# Editing a minibinder against thioredoxin

The target is thioredoxin from Mycenaceae.

Target sequence: MPVTPITDFKHFYQVINSDTPVVIDFWAPWCMPCKVISPIFEKFSDQEENAGLGFYKVDTEANEQAMEEAAVRVMPTFMVFHKGNKLDETAGAYPSKLADMIKKHAPAAPTDSEKVDGV

Starting binder sequence: DKEKKLIKKGIKLMKFVKLNLKRFRKFFLENIASKKDIIKSLEDFGRHQLKRLEKKLKGNEKLFKIFKKKLFKMVKFYLKLILKQAEKLNQ

Co-folded model of the target and the binder:
Amino acid sequence: MPVTPITDFKHFYQVINSDTPVVIDFWAPWCMPCKVISPIFEKFSDQEENAGLGFYKVDTEANEQAMEEAAVRVMPTFMVFHKGNKLDETAGAYPSKLADMIKKHAPAAPTDSEKVDGV
Amino acid sequence: DKEKKLIKKGIKLMKFVKLNLKRFRKFFLENIASKKDIIKSLEDFGRHQLKRLEKKLKGNEKLFKIFKKKLFKMVKFYLKLILKQAEKLNQ
């Protein structure tokens, strides 16, 4: 699924309180490292194993209140939220660290073993 | 008082600036980038932080000028440092 831009603070508040866990890319237009890792974040959002995780991005120049509320200090920063709680974060343009965090928090797919009892 | 509150805002912004300039330095040590891209990146950063400084210190031109000078000094220092590093890595 494509990465969804968060357009204002109200939208940010709704997203972090989602019943689905979400990962947010906090970026800025001046941030070269952000430009390098952003396509990789988009690729993770399209992977089937990550379909249970919502993928969002915040332009911190356009939504400074969301940046301040999340206490973002460096760009890029990626944070995982679920039901209003910050579960994890990683800072910097490091694809393997980002991949590890996404894998850790993506919901597991249903197992085929749950189908067997009905026979 | 009001002036102490504005000084705290300026100091907080300078800490943000320094931390992100250190991150730029680390990034450009770990990733090959052209001189042109390094210059553009730090200039874009400096321009955006100047706008934030102006907004946060609105109403006190003296403090704004002091922190503006600190901001440009810091950006110039890191730009020279990063360009020198990039030249060494490309030799």

All structures and binding outcomes here are computed predictions, not measurements.

## Lysine in place of Arg23, tyrosine in place of Phe45

Q: Is this mutant predicted to bind less well than the starting binder?

A: Yes, far less well, so the start remains the running best. Lys23, in the binder's first helix, still lies against the target's Val74, and Tyr45, in the second, against its Trp30. However, neighbouring contacts with the target's Trp30, Met32 and Glu61 disappear. Tyrosine's added hydroxyl may fit poorly, though neither edit is tested alone.

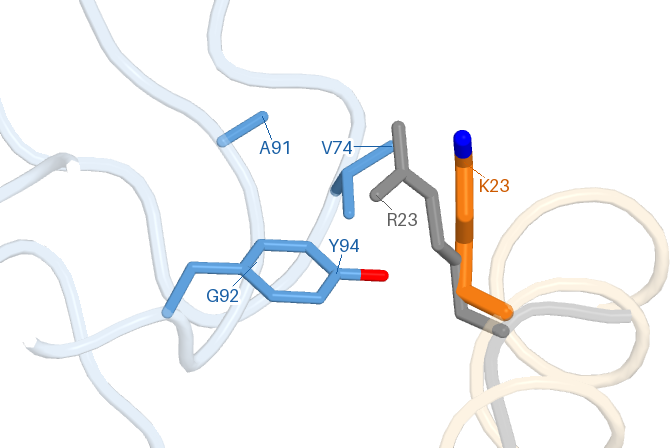
Lysine in place of Arg23 near the target's Val74 and Tyr94, with the old side chain gray, the new one orange and target residues blue. The close-ups each come from a single predicted structure, whose polar contacts are dashed; some don't hold up in repeat predictions, and the text doesn't count them.

## Asparagine in place of Phe27, methionine in place of Phe28

Q: Do these edits improve the modelled fit to the target?

A: No, predicted binding worsens sharply. The two first-helix rings cover the target's Met32, with Phe27 also reaching its Pro33 and Val36. The mutant cannot be placed reliably, plausibly because this nonpolar patch loses its cover.

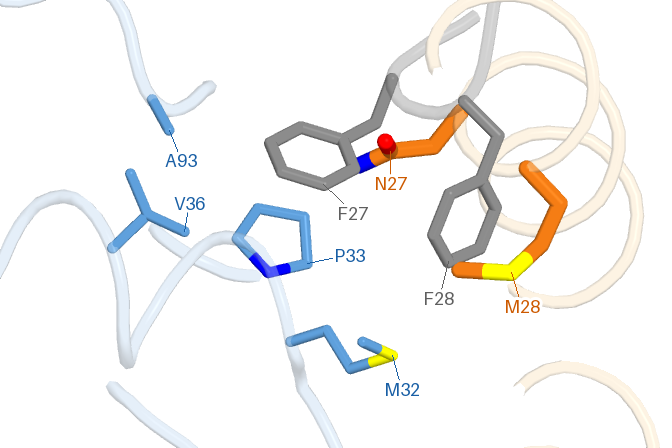
Asparagine in place of Phe27 and methionine in place of Phe28, by the target's Met32, Pro33 and Val36.

## Asparagine in place of Ser41, tryptophan in place of Arg52

Q: Would these second-helix edits make predicted binding worse or better?

A: Better, and this mutant becomes the running best. Where Ser41 only grazes the target, Asn41 rests on its Met32 and hydrogen-bonds to that residue's backbone. Trp52 trades arginine's salt bridge to the target's Glu64 for a hydrogen bond. Asparagine's longer reach may help, but the edits share the credit.

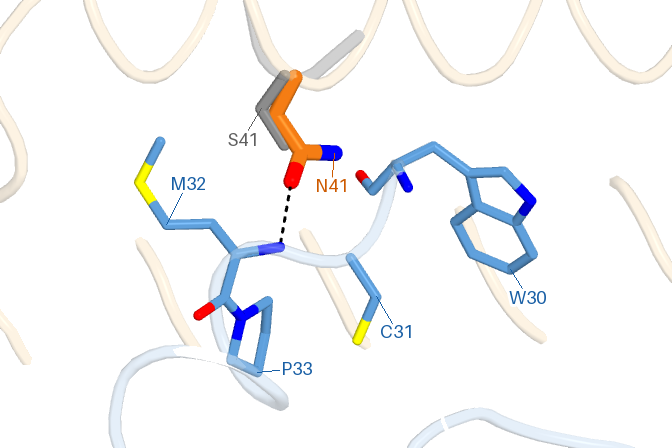
Asparagine in place of Ser41, beside the target's Trp30 and Met32.

## Isoleucine in place of Glu30, lysine in place of Asp44

Q: If these edits were made, would predicted binding suffer?

A: Yes, and the mutant is dropped. The binder's Glu30 brushes the target's Tyr94, whereas Ile30 finds no lasting partner. Lys44 stays on the target's Trp30 and hydrogen-bonds to its Pro29 backbone, but approaches its like-charged Lys35. These mixed changes leave the cause open.

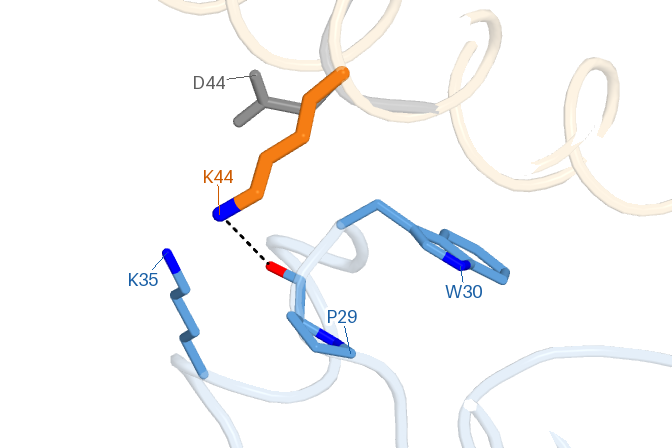
Lysine in place of Asp44, near the target's Pro29, Trp30 and Lys35.

## Glutamate in place of Arg23, lysine in place of Glu43 and of Asp44

Q: Is this trio a predicted upgrade?

A: Yes, and all three edits carry forward. Glu23 keeps the contact with the target's Val74, while position 43 has no stable contact either way. Lys44 again bonds to the target's Pro29 backbone, which aspartate cannot do as a donor. Since Lys44 appears in both a loss and a gain, its companions evidently matter.

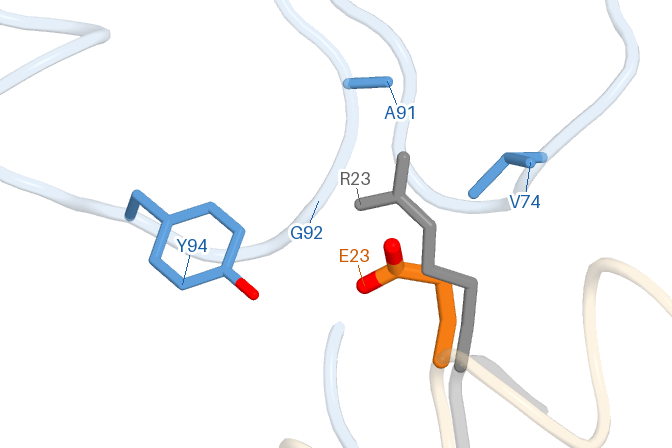
Glutamate in place of Arg23, near the target's Val74 and Tyr94.

## Glutamate in place of Lys12, tyrosine in place of Phe45, methionine in place of Lys55

Q: Is this mutant expected to bind less well than the running best?

A: Yes, far less well. Binder position 12 switches its salt bridge from the target's Glu68 to Arg73, and Met55 makes no lasting contact. Tyr45 stays on the target's Trp30, but the bond to its Pro29 is lost. This second large drop with Tyr45 suggests that the hydroxyl is unwelcome.

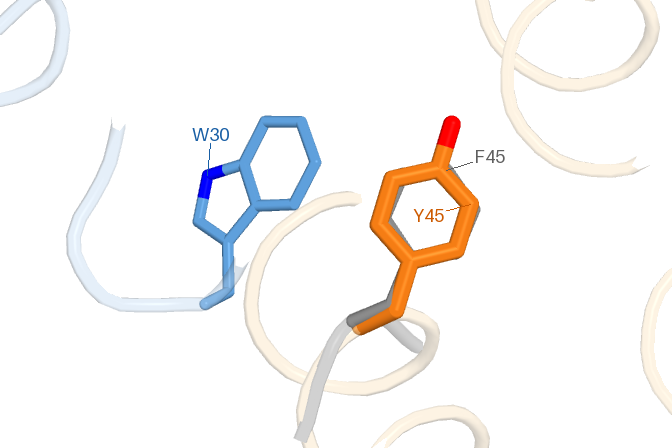
Tyrosine in place of Phe45, against the target's Trp30.

## Leucine in place of Phe16, glutamate in place of Asn20

Q: Do these first-helix edits improve modelled complementarity?

A: No, predicted binding falls steeply. Phe16 spans the target's Trp30, Met67, Arg73 and Met75, while the smaller leucine reaches only Arg73. Asn20 hydrogen-bonds to the target's backbone at Arg73 and Met75, and glutamate keeps only the latter bond. An amide both donates and accepts, which probably suits this backbone better than a carboxylate.

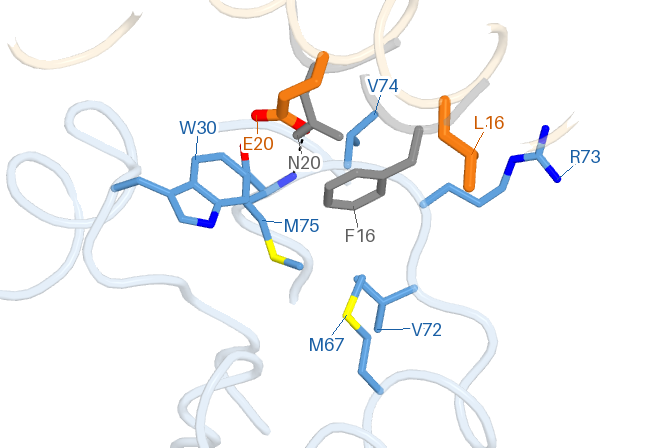
Leucine in place of Phe16 and glutamate in place of Asn20, by the target's Trp30, Met67, Arg73 and Met75.

## Proline in place of Glu23, leucine in place of Phe45

Q: Hypothetically, would this pair weaken or strengthen predicted binding?

A: Weaken it greatly, leaving no dependable pose. The original residues rest on the target's Val74 and Trp30. Proline may distort the binder's first helix, and leucine offers Trp30 no aromatic ring.

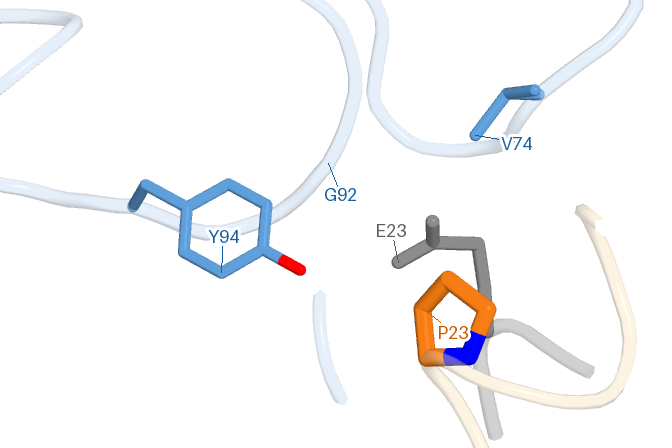
Proline in place of Glu23, near the target's Val74.

## Valine in place of Ala33, threonine in place of Asp37

Q: Would predicted binding suffer with these edits?

A: No, it would improve, giving a new running best. Val33, in a binder loop, reaches the target's Met32 where alanine does not, and Thr37 takes over aspartate's contact there. The binder's Phe27 regains Met32, although Phe28 leaves it and Asn41 loses its hydrogen bond. Less polar surroundings probably suit the methionine.

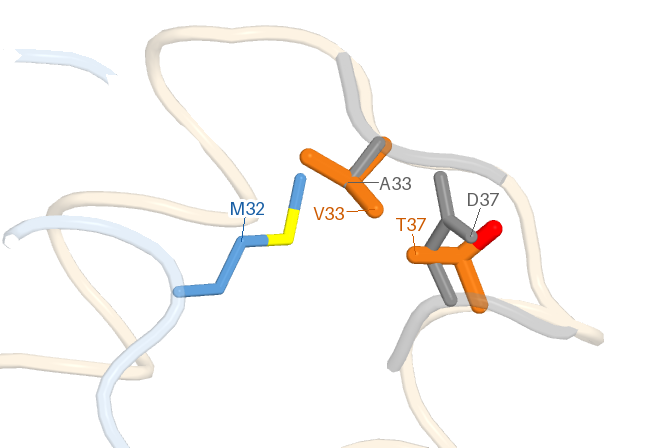
Valine in place of Ala33 and threonine in place of Asp37, around the target's Met32.

## Tryptophan in place of Asn20, serine in place of Glu23, arginine in place of Lys56

Q: Is this mutant an upgrade in the predictions?

A: No, a major downgrade. Trp20 gives up both backbone hydrogen bonds and lies against the target's Val74, Ala91 and Gly92. Ser23 bonds to the target's Tyr94, and Arg56 lacks lysine's salt bridge to its Glu64. The binder shifts and Phe16 slips off the target's Trp30 and Met75, perhaps because tryptophan is too bulky at position 20.

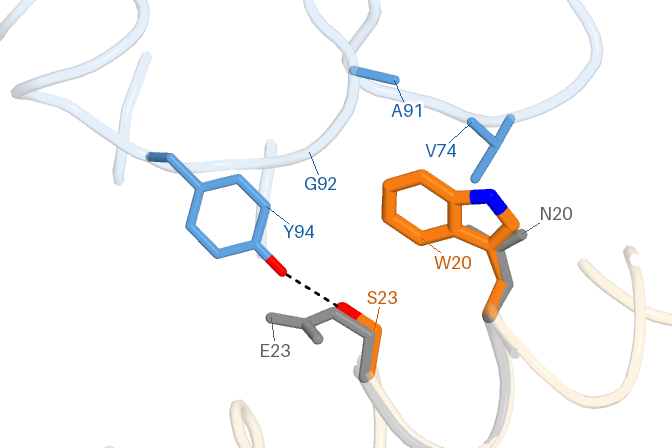
Tryptophan in place of Asn20 and serine in place of Glu23 near the target's Val74 and Tyr94, with the old binder laid onto the new pose.

## Aspartate in place of Leu19, arginine in place of Lys56

Q: Is this mutant predicted to bind less well than the running best?

A: No, about as well, and the running best stands. Leu19 only skims the target, while Asp19 forms a salt bridge with its Arg73. Arg56 here preserves the bridge to the target's Glu64. The new ion pair brings no evident gain, possibly because water competes for it.

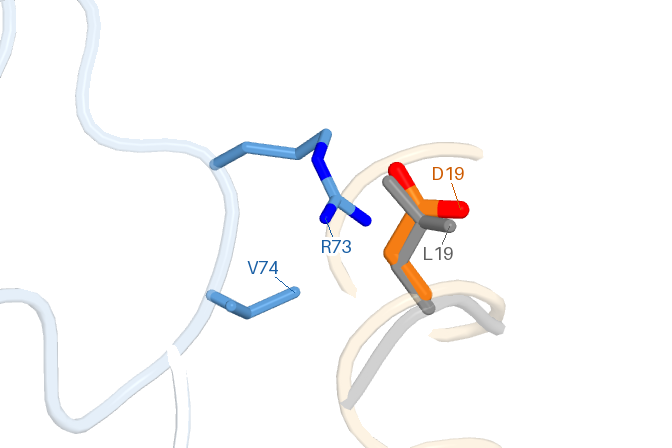
Aspartate in place of Leu19, beside the target's Arg73 and Val74.

## Valine in place of Phe24, glutamate in place of Lys56

Q: Do these edits improve the computed fit?

A: No, predicted binding worsens. Phe24 covers the target's Trp30, Cys31 and Pro33, but valine reaches only Pro33. Glu56 cannot pair with the target's like-charged Glu64, and the binder's Trp52 loses its bond there too. Either edit could be responsible.

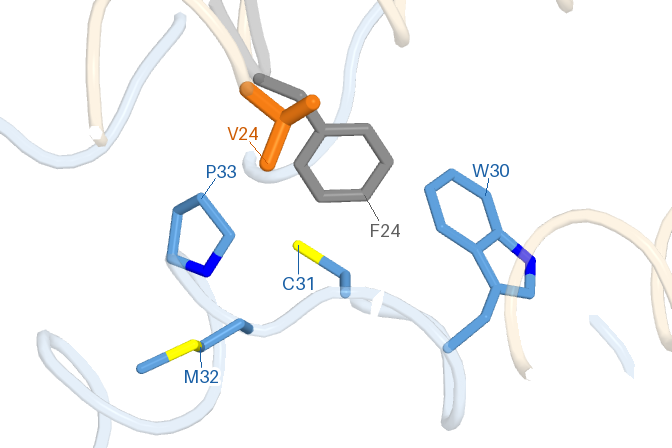
Valine in place of Phe24, by the target's Trp30, Cys31 and Pro33.

## Arginine in place of Lys44, phenylalanine in place of Gln49, leucine in place of Lys56

Q: Would these second-helix edits leave predicted binding worse or better?

A: Far worse. Phe49 meets the target's Trp30 more fully than glutamine does, but Arg44 loses the contacts with its Pro29 and Trp30 and sits near its positive Lys35. The target's Glu64 loses binder positions 52 and 56 as partners. These losses seem to outweigh the added ring.

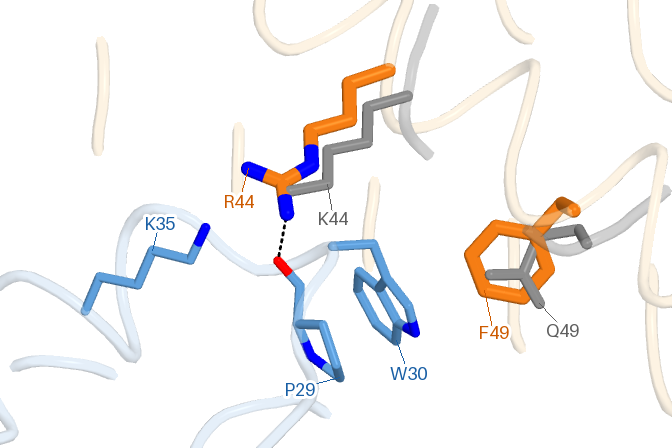
Arginine in place of Lys44 and phenylalanine in place of Gln49, near the target's Pro29, Trp30 and Lys35.

## Methionine in place of Thr37, lysine in place of Ile66

Q: If these edits were made, would predicted binding suffer?

A: No, it would hold about steady, and neither is kept. Met37 touches the target's Met32 as threonine does. Position 66, in the binder's third helix, has no regular target contact with either residue.

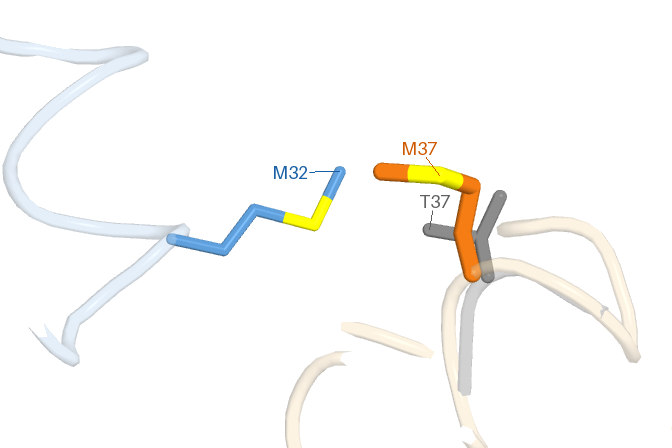
Methionine in place of Thr37, next to the target's Met32.

## Leucine in place of Asn41, tyrosine in place of Lys56

Q: Is this pair a predicted upgrade?

A: No, a steep downgrade. Leu41 still meets the target's Met32, and Tyr56 turns the salt bridge with its Glu64 into a hydrogen bond. The binder's Thr37 leaves Met32, and Lys44 loses its backbone bond. Lost charge or disturbed packing could explain the drop.

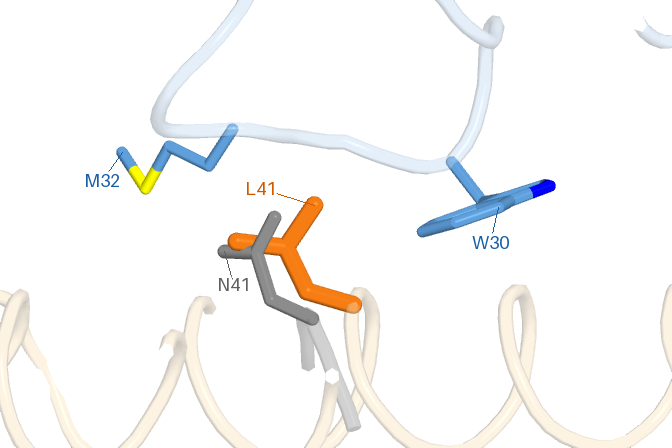
Leucine in place of Asn41, near the target's Trp30 and Met32.

## Aspartate in place of Leu19, methionine in place of Thr37, glutamate in place of Leu79

Q: Is this mutant expected to bind less well than the running best?

A: No, about equally, so it is not adopted. Asp19 again pairs with the target's Arg73, Met37 only grazes its Met32, and third-helix position 79 stays out of steady contact. Positions 19 and 37 appear tolerant.

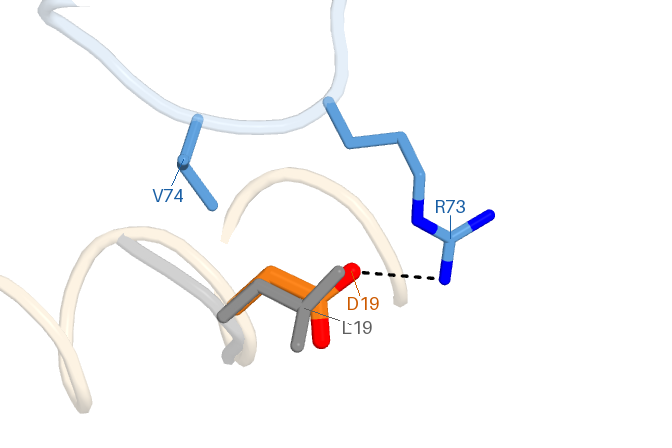
Aspartate in place of Leu19, by the target's Arg73 and Val74.

## Valine in place of Lys18, glutamine in place of Phe24

Q: Do these first-helix edits improve modelled complementarity?

A: No, predicted binding is essentially unchanged, and the running best stays. Position 18 has no consistent contact before or after. Gln24 keeps the target's Trp30 while giving up its Cys31 and Pro33, so reaching Trp30 may matter more here than having a ring.

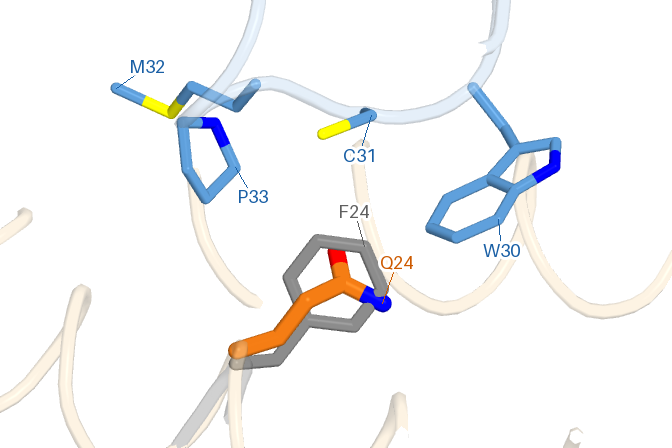
Glutamine in place of Phe24, near the target's Trp30, Cys31 and Pro33.

## Asparagine in place of Phe24, tyrosine in place of Phe27

Q: Hypothetically, would this pair help or hurt predicted binding?

A: Hurt it. Asn24, like valine earlier, misses the target's Trp30, and it scarcely reaches Pro33. Tyr27 keeps the target's Met32 and Pro33 but loses its Val36 and Ala93. Thinner nonpolar coverage is the likely cost.

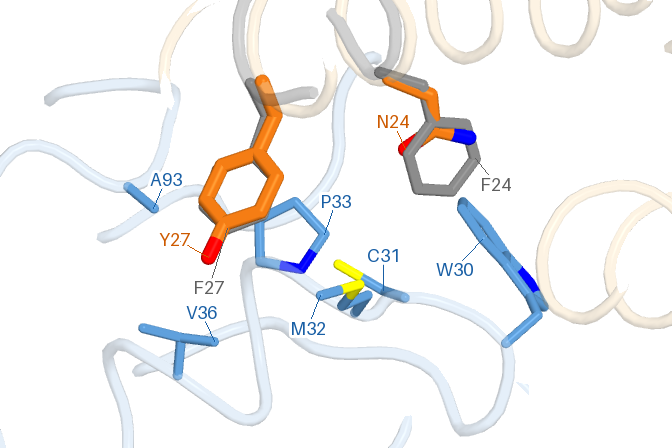
Asparagine in place of Phe24 and tyrosine in place of Phe27, by the target's Trp30, Pro33, Val36 and Ala93.

## Leucine in place of Lys26, tyrosine in place of Asn41

Q: Would predicted binding suffer with these edits?

A: Yes, it would. Position 26 still only brushes the target's Tyr94, and Tyr41 still meets its Met32. Elsewhere, the binder's Lys12 loses the target's Glu68, and Asn20 leaves its Trp30. The larger ring may nudge the binder, but the local contacts do not explain the loss.

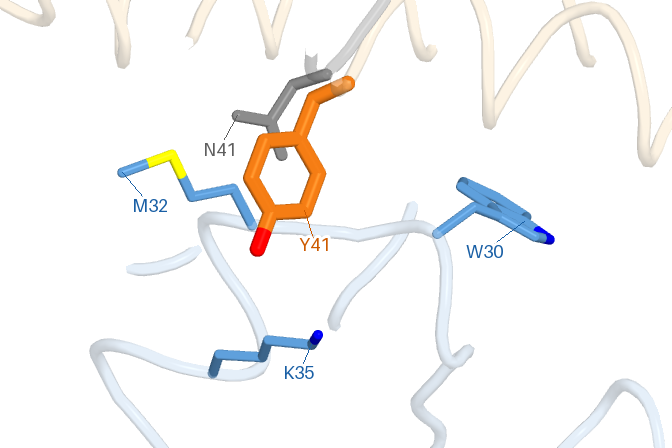
Tyrosine in place of Asn41, near the target's Trp30, Met32 and Lys35.

## What this target wants from a binder

The best design overall carries Glu23, Val33, Thr37, Asn41, Lys43, Lys44 and Trp52. It is predicted to bind far better than the start, with a confidently modelled interface.

Final binder sequence: DKEKKLIKKGIKLMKFVKLNLKEFRKFFLENIVSKKTIIKNLKKFGRHQLKWLEKKLKGNEKLFKIFKKKLFKMVKFYLKLILKQAEKLNQ

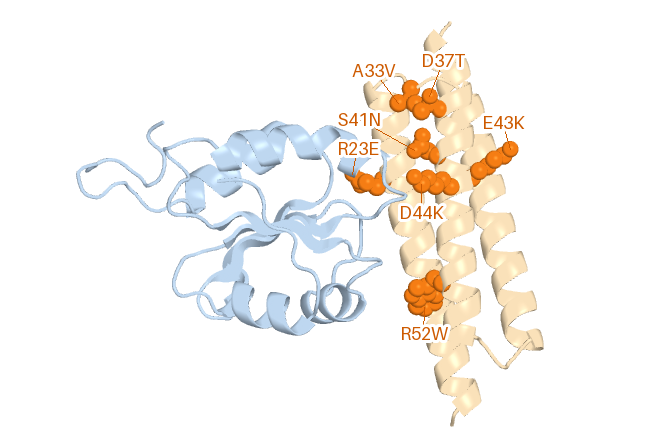
The final complex, with the target pale blue, the binder pale orange and side chains that differ from the start as orange spheres.

Because edits come in groups, preferences at single positions are inferences. The predictions favor surrounding the target's Trp30 with the binder's Phe16, Phe45 and His48, plus a residue at 24 long enough to reach it, such as phenylalanine or glutamine. Around the target's Met32, they favor the binder's Phe27, with compact, uncharged Val33, Thr37 and Asn41.

Among polar contacts, they favor the binder's Asn20 bonding to the target's backbone at Arg73 and Met75, and Lys44 bonding to it at Pro29. The target's acidic Glu61, Glu64 and Glu68 are met by the binder's Lys12, His48, Trp52, Lys55 and Lys56, and every mutant that loses the salt bridge at 56 fares worse.

The predictions argue against replacing the binder's Phe16, Asn20, Phe27 or Phe45, even with tyrosine at the last two, and against leucine or tyrosine at 41 or proline at 23. An extra salt bridge from position 19 offers no predicted gain.